# Interface mutations in a nanobody designed against MraZ

Target, the transcriptional regulator MraZ from Bacillota: MLVGKYQNSIDAKGRMIVPAKFRDELGQKCIVSKAIDKCLEIHPMSEWERFMEKLSKLPTADPKARQLARHFYASAVEGEIDKQGRLTLPQELREYANIGKDLVTVGSYEKIEVWSKEEWDSSENTKEMDPSQLAESMMNYDF

Starting nanobody, numbered sequentially along its chain: QVQLQESGGGLVQAGGSLRLSCAASGNIRSFFEMGWYRQAPGKEREFVAAIFYNGRTDYADSVKGRFTISRDNAKNTVYLQMNSLKPEDTAVYYCASGFGYYWGQGTQVTVSS

This is the structural model for those sequences.
């Protein structure tokens, strides 16, 4: 069960310290991908497999469904938590999430969200796109 | 680092059949979803069929009932069986993976009337 909110930072090599509370739940290997929001997701391997099974129910003939699935799929990379509890965030993903130095890491039960501090603070106020509209448009699928 | 190689294209008369193959190499997790797209001269590339790791398939309306996608996970190969071919099926057929993120080079299918 991944819960809690932590403030931390990223080092010069793009590595974050994974909160110790999360390390047992994540395991040594995990998946890092883009989220719907301007943040990253870190999935335990078993939760990633469950998420991909949900994506397999999307109607692939629908270009919007393909675009949504590709958003998660093409960004996903396998990460490994090292002996010091560090996880590398690839540069392409850091750029997507506007990650500079200060992070907010949030447990979301089955996954972890990693936000830049700036994006976290901004997300409490305004959003240009409504990810719930995209997810709601997929409600007719077993998703 | 994902490579997709199509084969099996060619010339066939209307009403005939062809079977396309796509051999895939690279990271096995990249083959969660594999599919076929096609592009006729002067037209946009369009979705044809997809198959997931668990065997679920999806088809464009224009090919349902005539085309069958399948996969052999031991060989990392995806097949498109095309039956009852029509001149309108003439196109370059592309194998794809990752919901259209990775692409092969394409194979020509020509259906004569």
């Amino acid at each position: 069960m991944l819960v809690g909110k932590y403030q931390n930072s990223i080092d010069a090599k793009g590595r974050m310290i994974v909160p110790a509370k999360f390390r047992d739940e994540l395991g040594q290997k995990c998946i890092v991908s883009k989220a719907i929001d301007k943040c990253l997701e870190i999935h335990p391997m078993s939760e990633w497999e469950r998420f991909m099974e949900k994506l397999s129910k999307l109607p692939t003939a629908d270009p919007k469904a393909r675009q949504l699935a590709r958003h998660f799929y093409a960004s996903a990379v396998e990460g490994e938590i090292d002996k010091q509890g560090r996880l590398t965030l690839p540069q392409e993903l850091r750029e997507y999430a506007n990650i500079g130095k200060d992070l907010v890491t949030v447990g979301s039960y089955e996954k972890i969200e990693v936000w830049s501090k700036e994006e976290w603070d901004s997300s409490e106020n305004t959003k240009e796109m409504d990810p719930s509209q995209l997810a709601e448009s997929m409600m007719n699928y077993d998703f | 680092q994902v490579q997709l190689q199509e084969s099996g294209g060619g010339l066939v008369q209307a009403g005939g059949s062809l079977r396309l193959s796509c051999a895939a190499s690279g990271n096995i997790r990249s083959f969660f979803e594999m599919g076929w797209y096609r592009q006729a001269p002067g037209k946009e590339r369009e979705f044809v069929a997809a198959i997931f790791y668990n065997g679920r398939t999806d088809y464009a309306d224009s090919v349902k009932g005539r085309f069958t996608i399948s996969r052999d996970n031991a060989k990392n190969t995806v097949y498109l069986q095309m039956n009852s071919l029509k001149p309108e099926d003439t196109a370059v057929y592309y194998c794809a993976s990752g919901f259209g993120y990775y692409w092969g080079q394409g194979t020509q299918v020509t259906v004569s009337s």

All structures and effects below were computed, and none was confirmed by experiment.

## CDR1 and CDR2 on the target's helical surface

Introduced into the starting design, S30T and F32L produced a large loss in predicted binding. The backbone of binder Ser30 had hydrogen-bonded to target Tyr73, and binder Phe32 had rested against target Met52 and Ser56. The variant could not be placed reliably, leaving the loss unexplained.

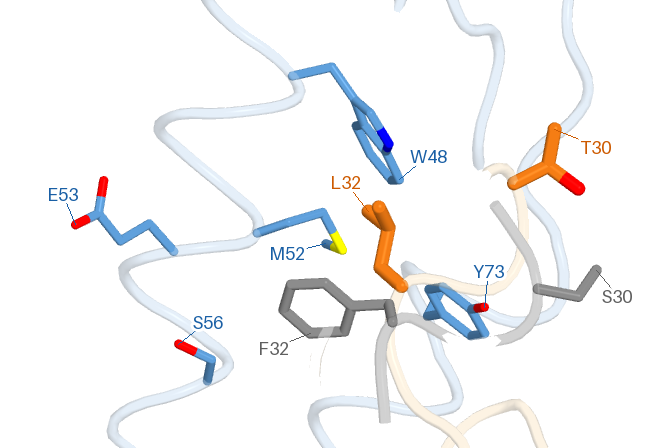
S30T and F32L near target Met52, Ser56 and Tyr73, with old side chains gray, new ones orange and target residues blue. Throughout, dashed lines are the polar contacts of just the one model drawn; the discussion ignores those that don't recur across predictions.

When F52S and D58Q were introduced instead, predicted binding improved. Binder Phe52 had lain against target Ser56, whereas Ser52 hydrogen-bonded to target Glu53. Binder Asp58 had bonded to the backbone of target Thr60; Gln58 also reached that residue's side chain and the backbones of target Ser56 and Leu58. Glutamine is longer and can donate hydrogen bonds, which probably suited this exposed backbone. Binder Tyr37 lost its hydrogen bond to target Arg66. Both mutations were carried forward as the running best.

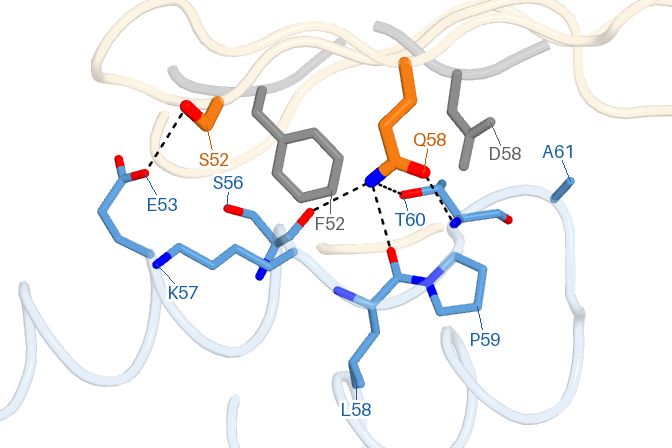
F52S and D58Q near target Glu53, Ser56, Leu58 and Thr60.

## The surfaces around target Tyr73 and Lys57

The next variant combined G98M and Y101F, which severely impaired modelled binding. Binder Gly98 had grazed target Arg70 and Tyr73, while binder Tyr101 had packed against both and Ala74. No dependable complex emerged, so crowding by methionine could not be distinguished from loss of the tyrosine hydroxyl.

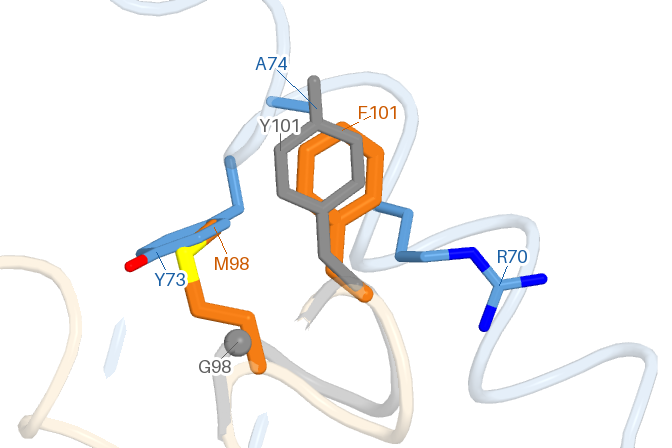
G98M and Y101F overlaid on the earlier pose, with target Arg70, Tyr73 and Ala74.

The predicted effect of F32M and R56L, judged against the running best, was an improvement. Binder Leu56 kept the packing on target Lys57 but gave up arginine's salt bridge to target Glu53; removing a positive charge beside lysine may have compensated. Binder Phe32 had by then been contacting target Glu49 and Met52, whereas Met32 only brushed target Tyr73. Elsewhere, binder Arg29 gained packing on target Tyr73 and Ala74 and a hydrogen bond to the Tyr73 backbone, suggesting that CDR1 had settled differently. Both mutations joined the running best.

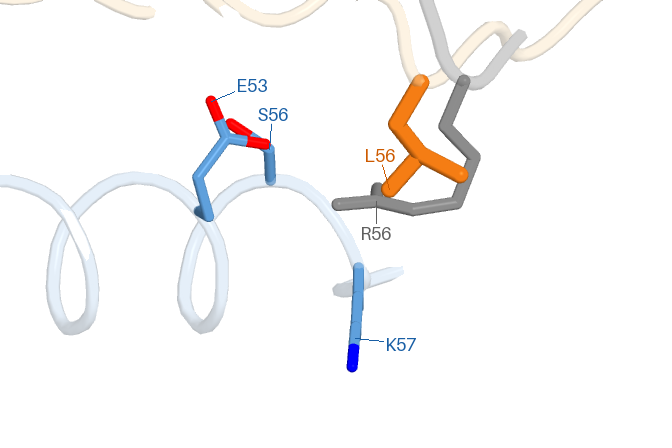
R56L beside target Glu53, Ser56 and Lys57.

Added to this running best, L56D and G98I caused a steep fall in predicted binding. Binder Leu56 had packed on target Lys57, and binder Gly98 had lain near target Arg70 and Tyr73. No reliable pose was obtained. Aspartate may have spoiled the nonpolar contact, or branched isoleucine may have strained CDR3.

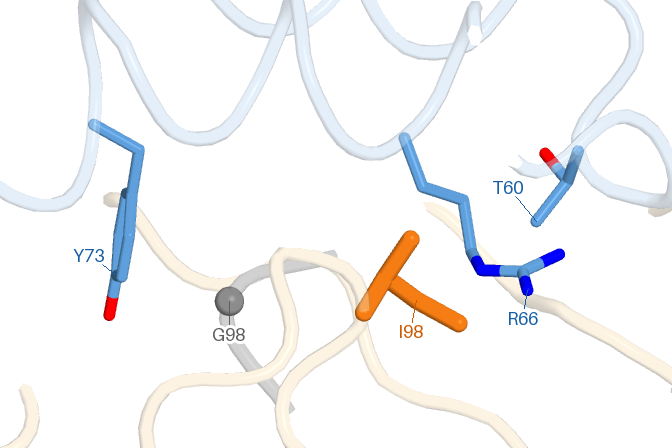
G98I overlaid on the earlier pose, with target Thr60, Arg66 and Tyr73.

## The rim and the helix bearing target Trp48 and Glu53

When S30Y and Y102M were introduced, computed binding weakened. Binder Ser30 had lightly touched target Met45, Trp48 and Tyr73, and binder Tyr102 had skimmed the last of these; neither replacement held a consistent contact. Binder Met32 gained packing on target Glu49 and Met52, but binder Arg29 lost contacts with target Tyr73 and Ala74, apparently an unfavorable exchange.

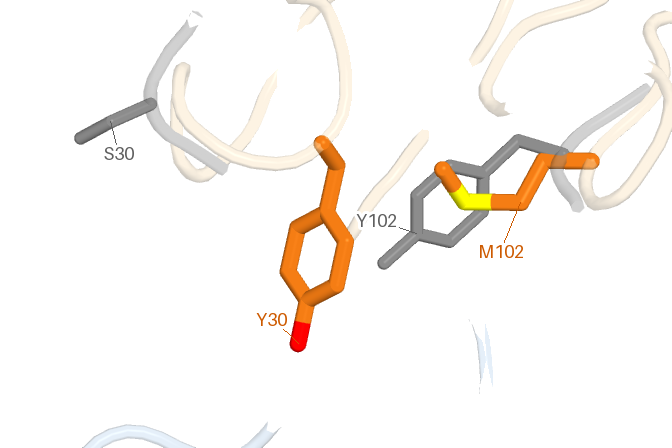
S30Y and Y102M, with the previous binder overlaid on the new pose.

F31V and Y101K were examined next and greatly reduced predicted binding. Binder Phe31 had covered target Trp48, Glu49 and Met52, and binder Tyr101 had covered target Arg70, Tyr73 and Ala74. The variant's placement was uncertain, but it lacked both rings, and the lysine might have been repelled by target Arg70.

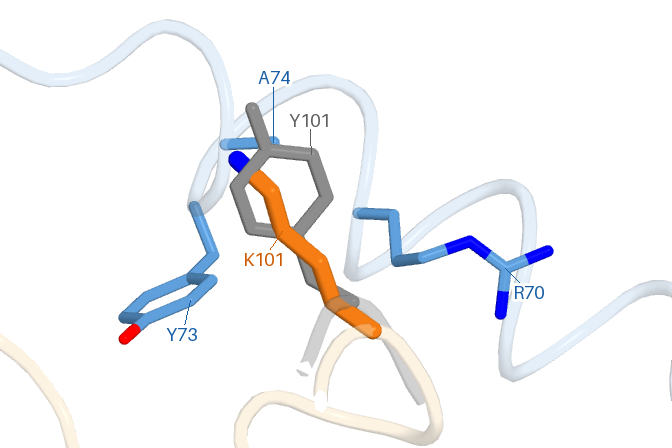
Y101K beside target Arg70, Tyr73 and Ala74.

Relative to the running best, the effect of S52Q and Y102N was a large reduction in modelled binding. Binder Ser52 had hydrogen-bonded to target Glu53, while binder Tyr102 had only marginally contacted target Tyr73. Glutamine may have been too long to reproduce the serine bond, although no trustworthy pose was available to show this.

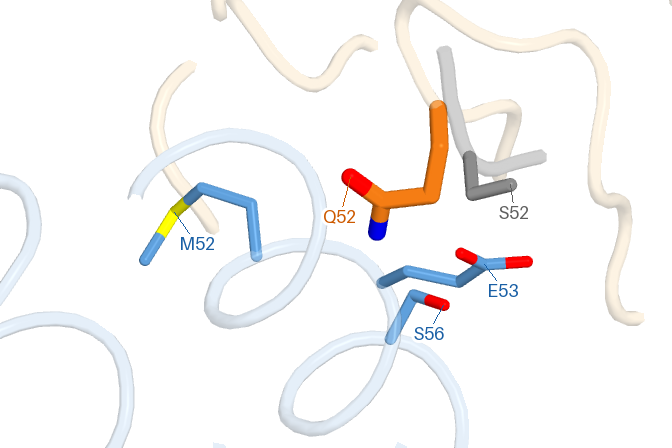
S52Q beside target Met52, Glu53 and Ser56.

Introduced together, Y53G and F99M produced a large predicted loss. The backbone of binder Tyr53 had bonded to target Glu53. Binder Phe99 had sat among target Leu55, Ser56, Arg66, Ala69 and Tyr73, with its backbone bonded to target Arg70. The new complex was poorly defined; glycine may have loosened CDR2, and flexible methionine may have filled the pocket less well than a ring.

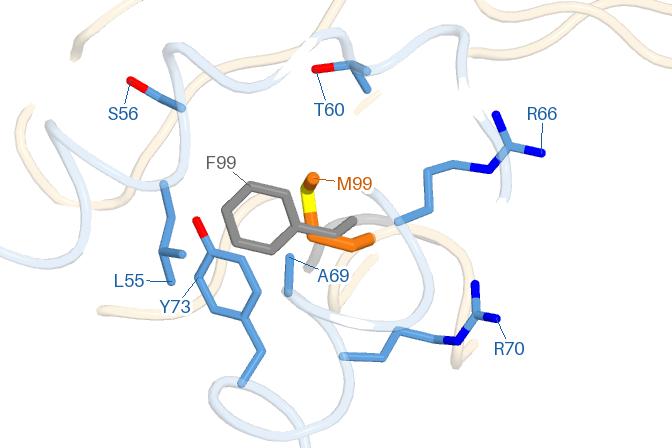
F99M among target Leu55, Ser56, Arg66, Ala69 and Tyr73.

With S30E and F31L in the binder, predicted binding declined. Binder Glu30 gained a backbone hydrogen bond to target Tyr73, but Leu31 did not maintain phenylalanine's packing on target Trp48, Glu49 and Met52. Binder Arg29 shifted from target Tyr73 and Ala74 to target Ile31 and Trp48. The ring may therefore have helped to position CDR1.

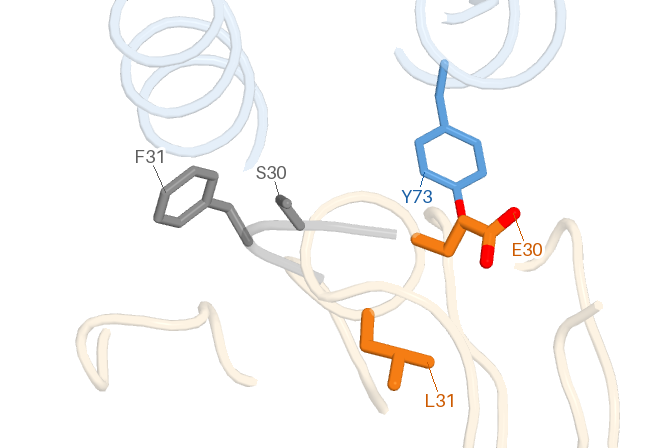
S30E and F31L near target Tyr73, with the previous binder overlaid on the new pose.

## The pocket between the helices and the patch at target Ala74

A further variant paired M32W with F99L, and its computed binding was much weaker. Binder Met32 had scarcely touched target Tyr73, while binder Phe99 had occupied the pocket between the helices. No credible pose resulted. Leucine may have lacked the necessary flat surface, or tryptophan may have disturbed CDR1.

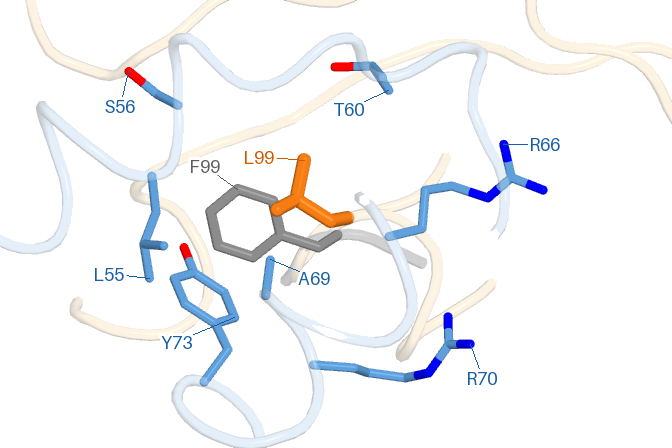
F99L among target Leu55, Arg66, Ala69 and Tyr73.

The effect of Y53P and Y101A on predicted binding was a large reduction. Binder Pro53, which has no backbone amide hydrogen, lost tyrosine's bond to target Glu53 and only grazed target Ser56. Binder Ala101 still met target Arg70 and Tyr73, but no longer Ala74. Binder Arg29 traded packing on target Tyr73 and Ala74, and its bond to the former, for a salt bridge to target Glu78, which apparently did not compensate.

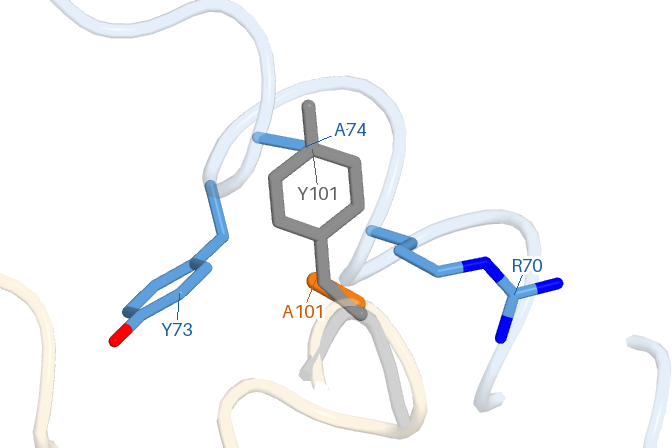
Y101A beside target Arg70, Tyr73 and Ala74.

Placed in the running best, R29S and G98A produced a large loss in modelled binding. Binder Arg29 had hydrogen-bonded to the backbones of target Tyr73, Ala74 and Ala76, whereas the short serine hardly reached Tyr73. Binder Ala98 packed on target Tyr73, but binder Phe31 lost its packing on target Trp48, Glu49 and Met52. Weaker anchoring of CDR1 was a plausible cause.

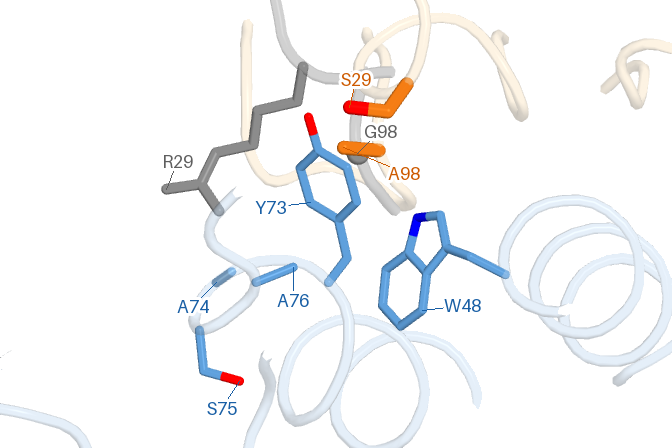
R29S and G98A near target Trp48, Tyr73, Ala74 and Ala76.

When F99G and Y102L were introduced, predicted binding fell sharply, and the binder's position was unresolved. Glycine removed the pocket-filling side chain of binder Phe99, which probably mattered more than altering the faint contact between binder Tyr102 and target Tyr73, although the two were not separated.

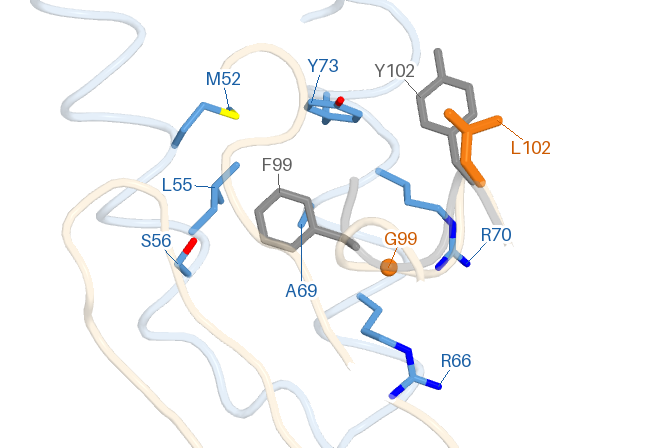
F99G and Y102L overlaid on the earlier pose, with target Leu55, Ala69 and Tyr73.

## Target Glu53 to Thr60 and the adjoining surfaces

The next mutations, M32K and S52L, strongly impaired computed binding. Leucine could not form the hydrogen bond that binder Ser52 had made to target Glu53, and lysine placed a charge where binder Met32 had brushed target Tyr73. Without a reliable pose, the new contacts remained unknown.

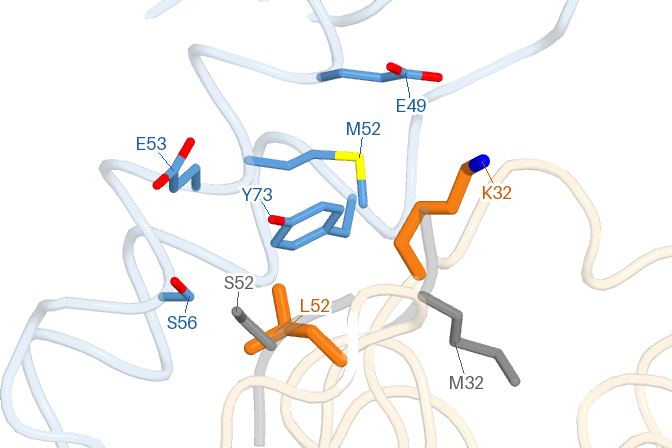
M32K and S52L near target Glu49, Met52, Glu53 and Tyr73.

Judged against the running best, the predicted effect of R29S and Q58D was a large reduction in binding. Binder Arg29 and Gln58 had bonded to target backbone around Ala74 and Leu58, respectively. No convincing complex was found. Serine's short reach and aspartate's inability to donate side-chain hydrogen bonds may have weakened both sites.

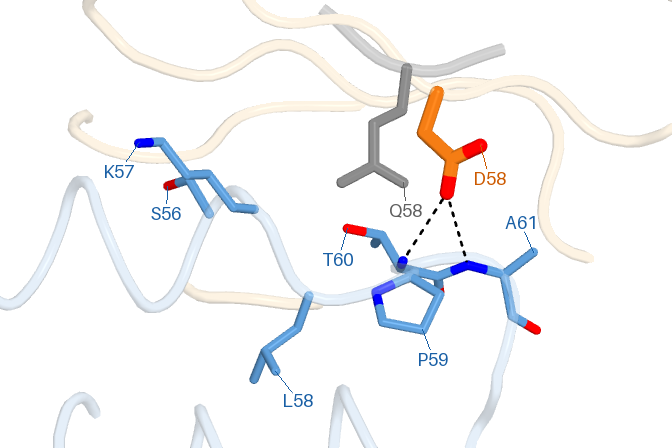
Q58D beside target Ser56, Leu58 and Thr60.

Introduced into the running best, L56P and F99A produced a large loss in predicted binding. Binder Leu56 had rested on target Lys57, and binder Phe99 had bridged the target helices. The variant had no dependable placement; alanine probably left the pocket underfilled, and proline may have distorted CDR2.

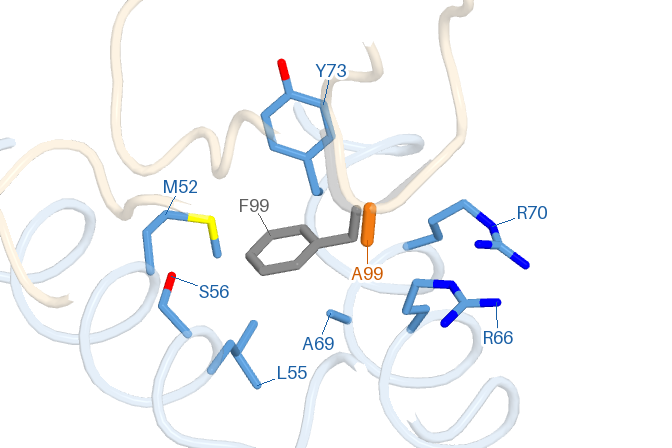
F99A overlaid on the earlier pose, with target Leu55, Arg66, Ala69 and Tyr73.

## The whole interface

The best design carried F32M, F52S, R56L and D58Q. Its predicted binding was far better than that of the starting design, and its interface was modelled with moderate confidence.

Final sequence: QVQLQESGGGLVQAGGSLRLSCAASGNIRSFMEMGWYRQAPGKEREFVAAISYNGLTQYADSVKGRFTISRDNAKNTVYLQMNSLKPEDTAVYYCASGFGYYWGQGTQVTVSS

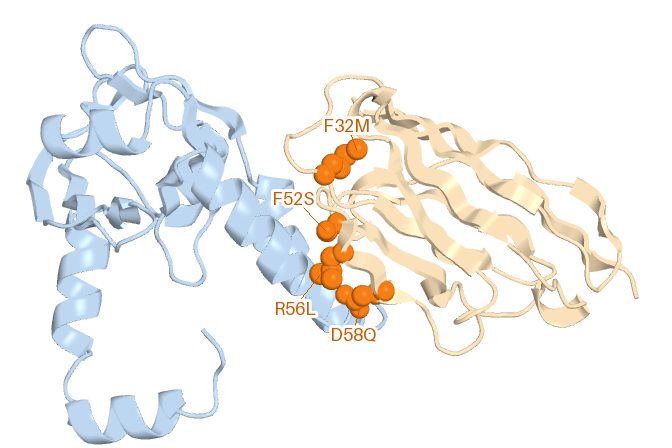
The final complex, with the target pale blue, the binder pale orange and side chains that differ from the start as orange spheres.

Because mutations came in pairs, individual preferences remained inferences. The predictions favored aromatic binder residues on the target helices: Phe99 in the pocket bounded by target Leu55, Ala69 and Tyr73, Phe31 on target Trp48 and Met52, and Tyr101 on target Arg70, Tyr73 and Ala74. They also favored long hydrogen-bond donors, binder Arg29 and Gln58, where the helices ended in exposed backbone. In CDR2, a small polar Ser52, together with Asn54 and the Tyr53 backbone, engaged target Glu53, while nonpolar binder Leu56 lay on target Lys57. Framework residues Tyr37, Phe47 and Ala50 added packing but were never varied.

The predictions disfavored variants that replaced the rings at binder positions 31, 99 or 101, shortened Arg29 or Gln58, enlarged Ser52 or Gly98, or put proline at 53 or 56. Contacts gained elsewhere did not offset displacing binder Arg29 from target Tyr73 and Ala74.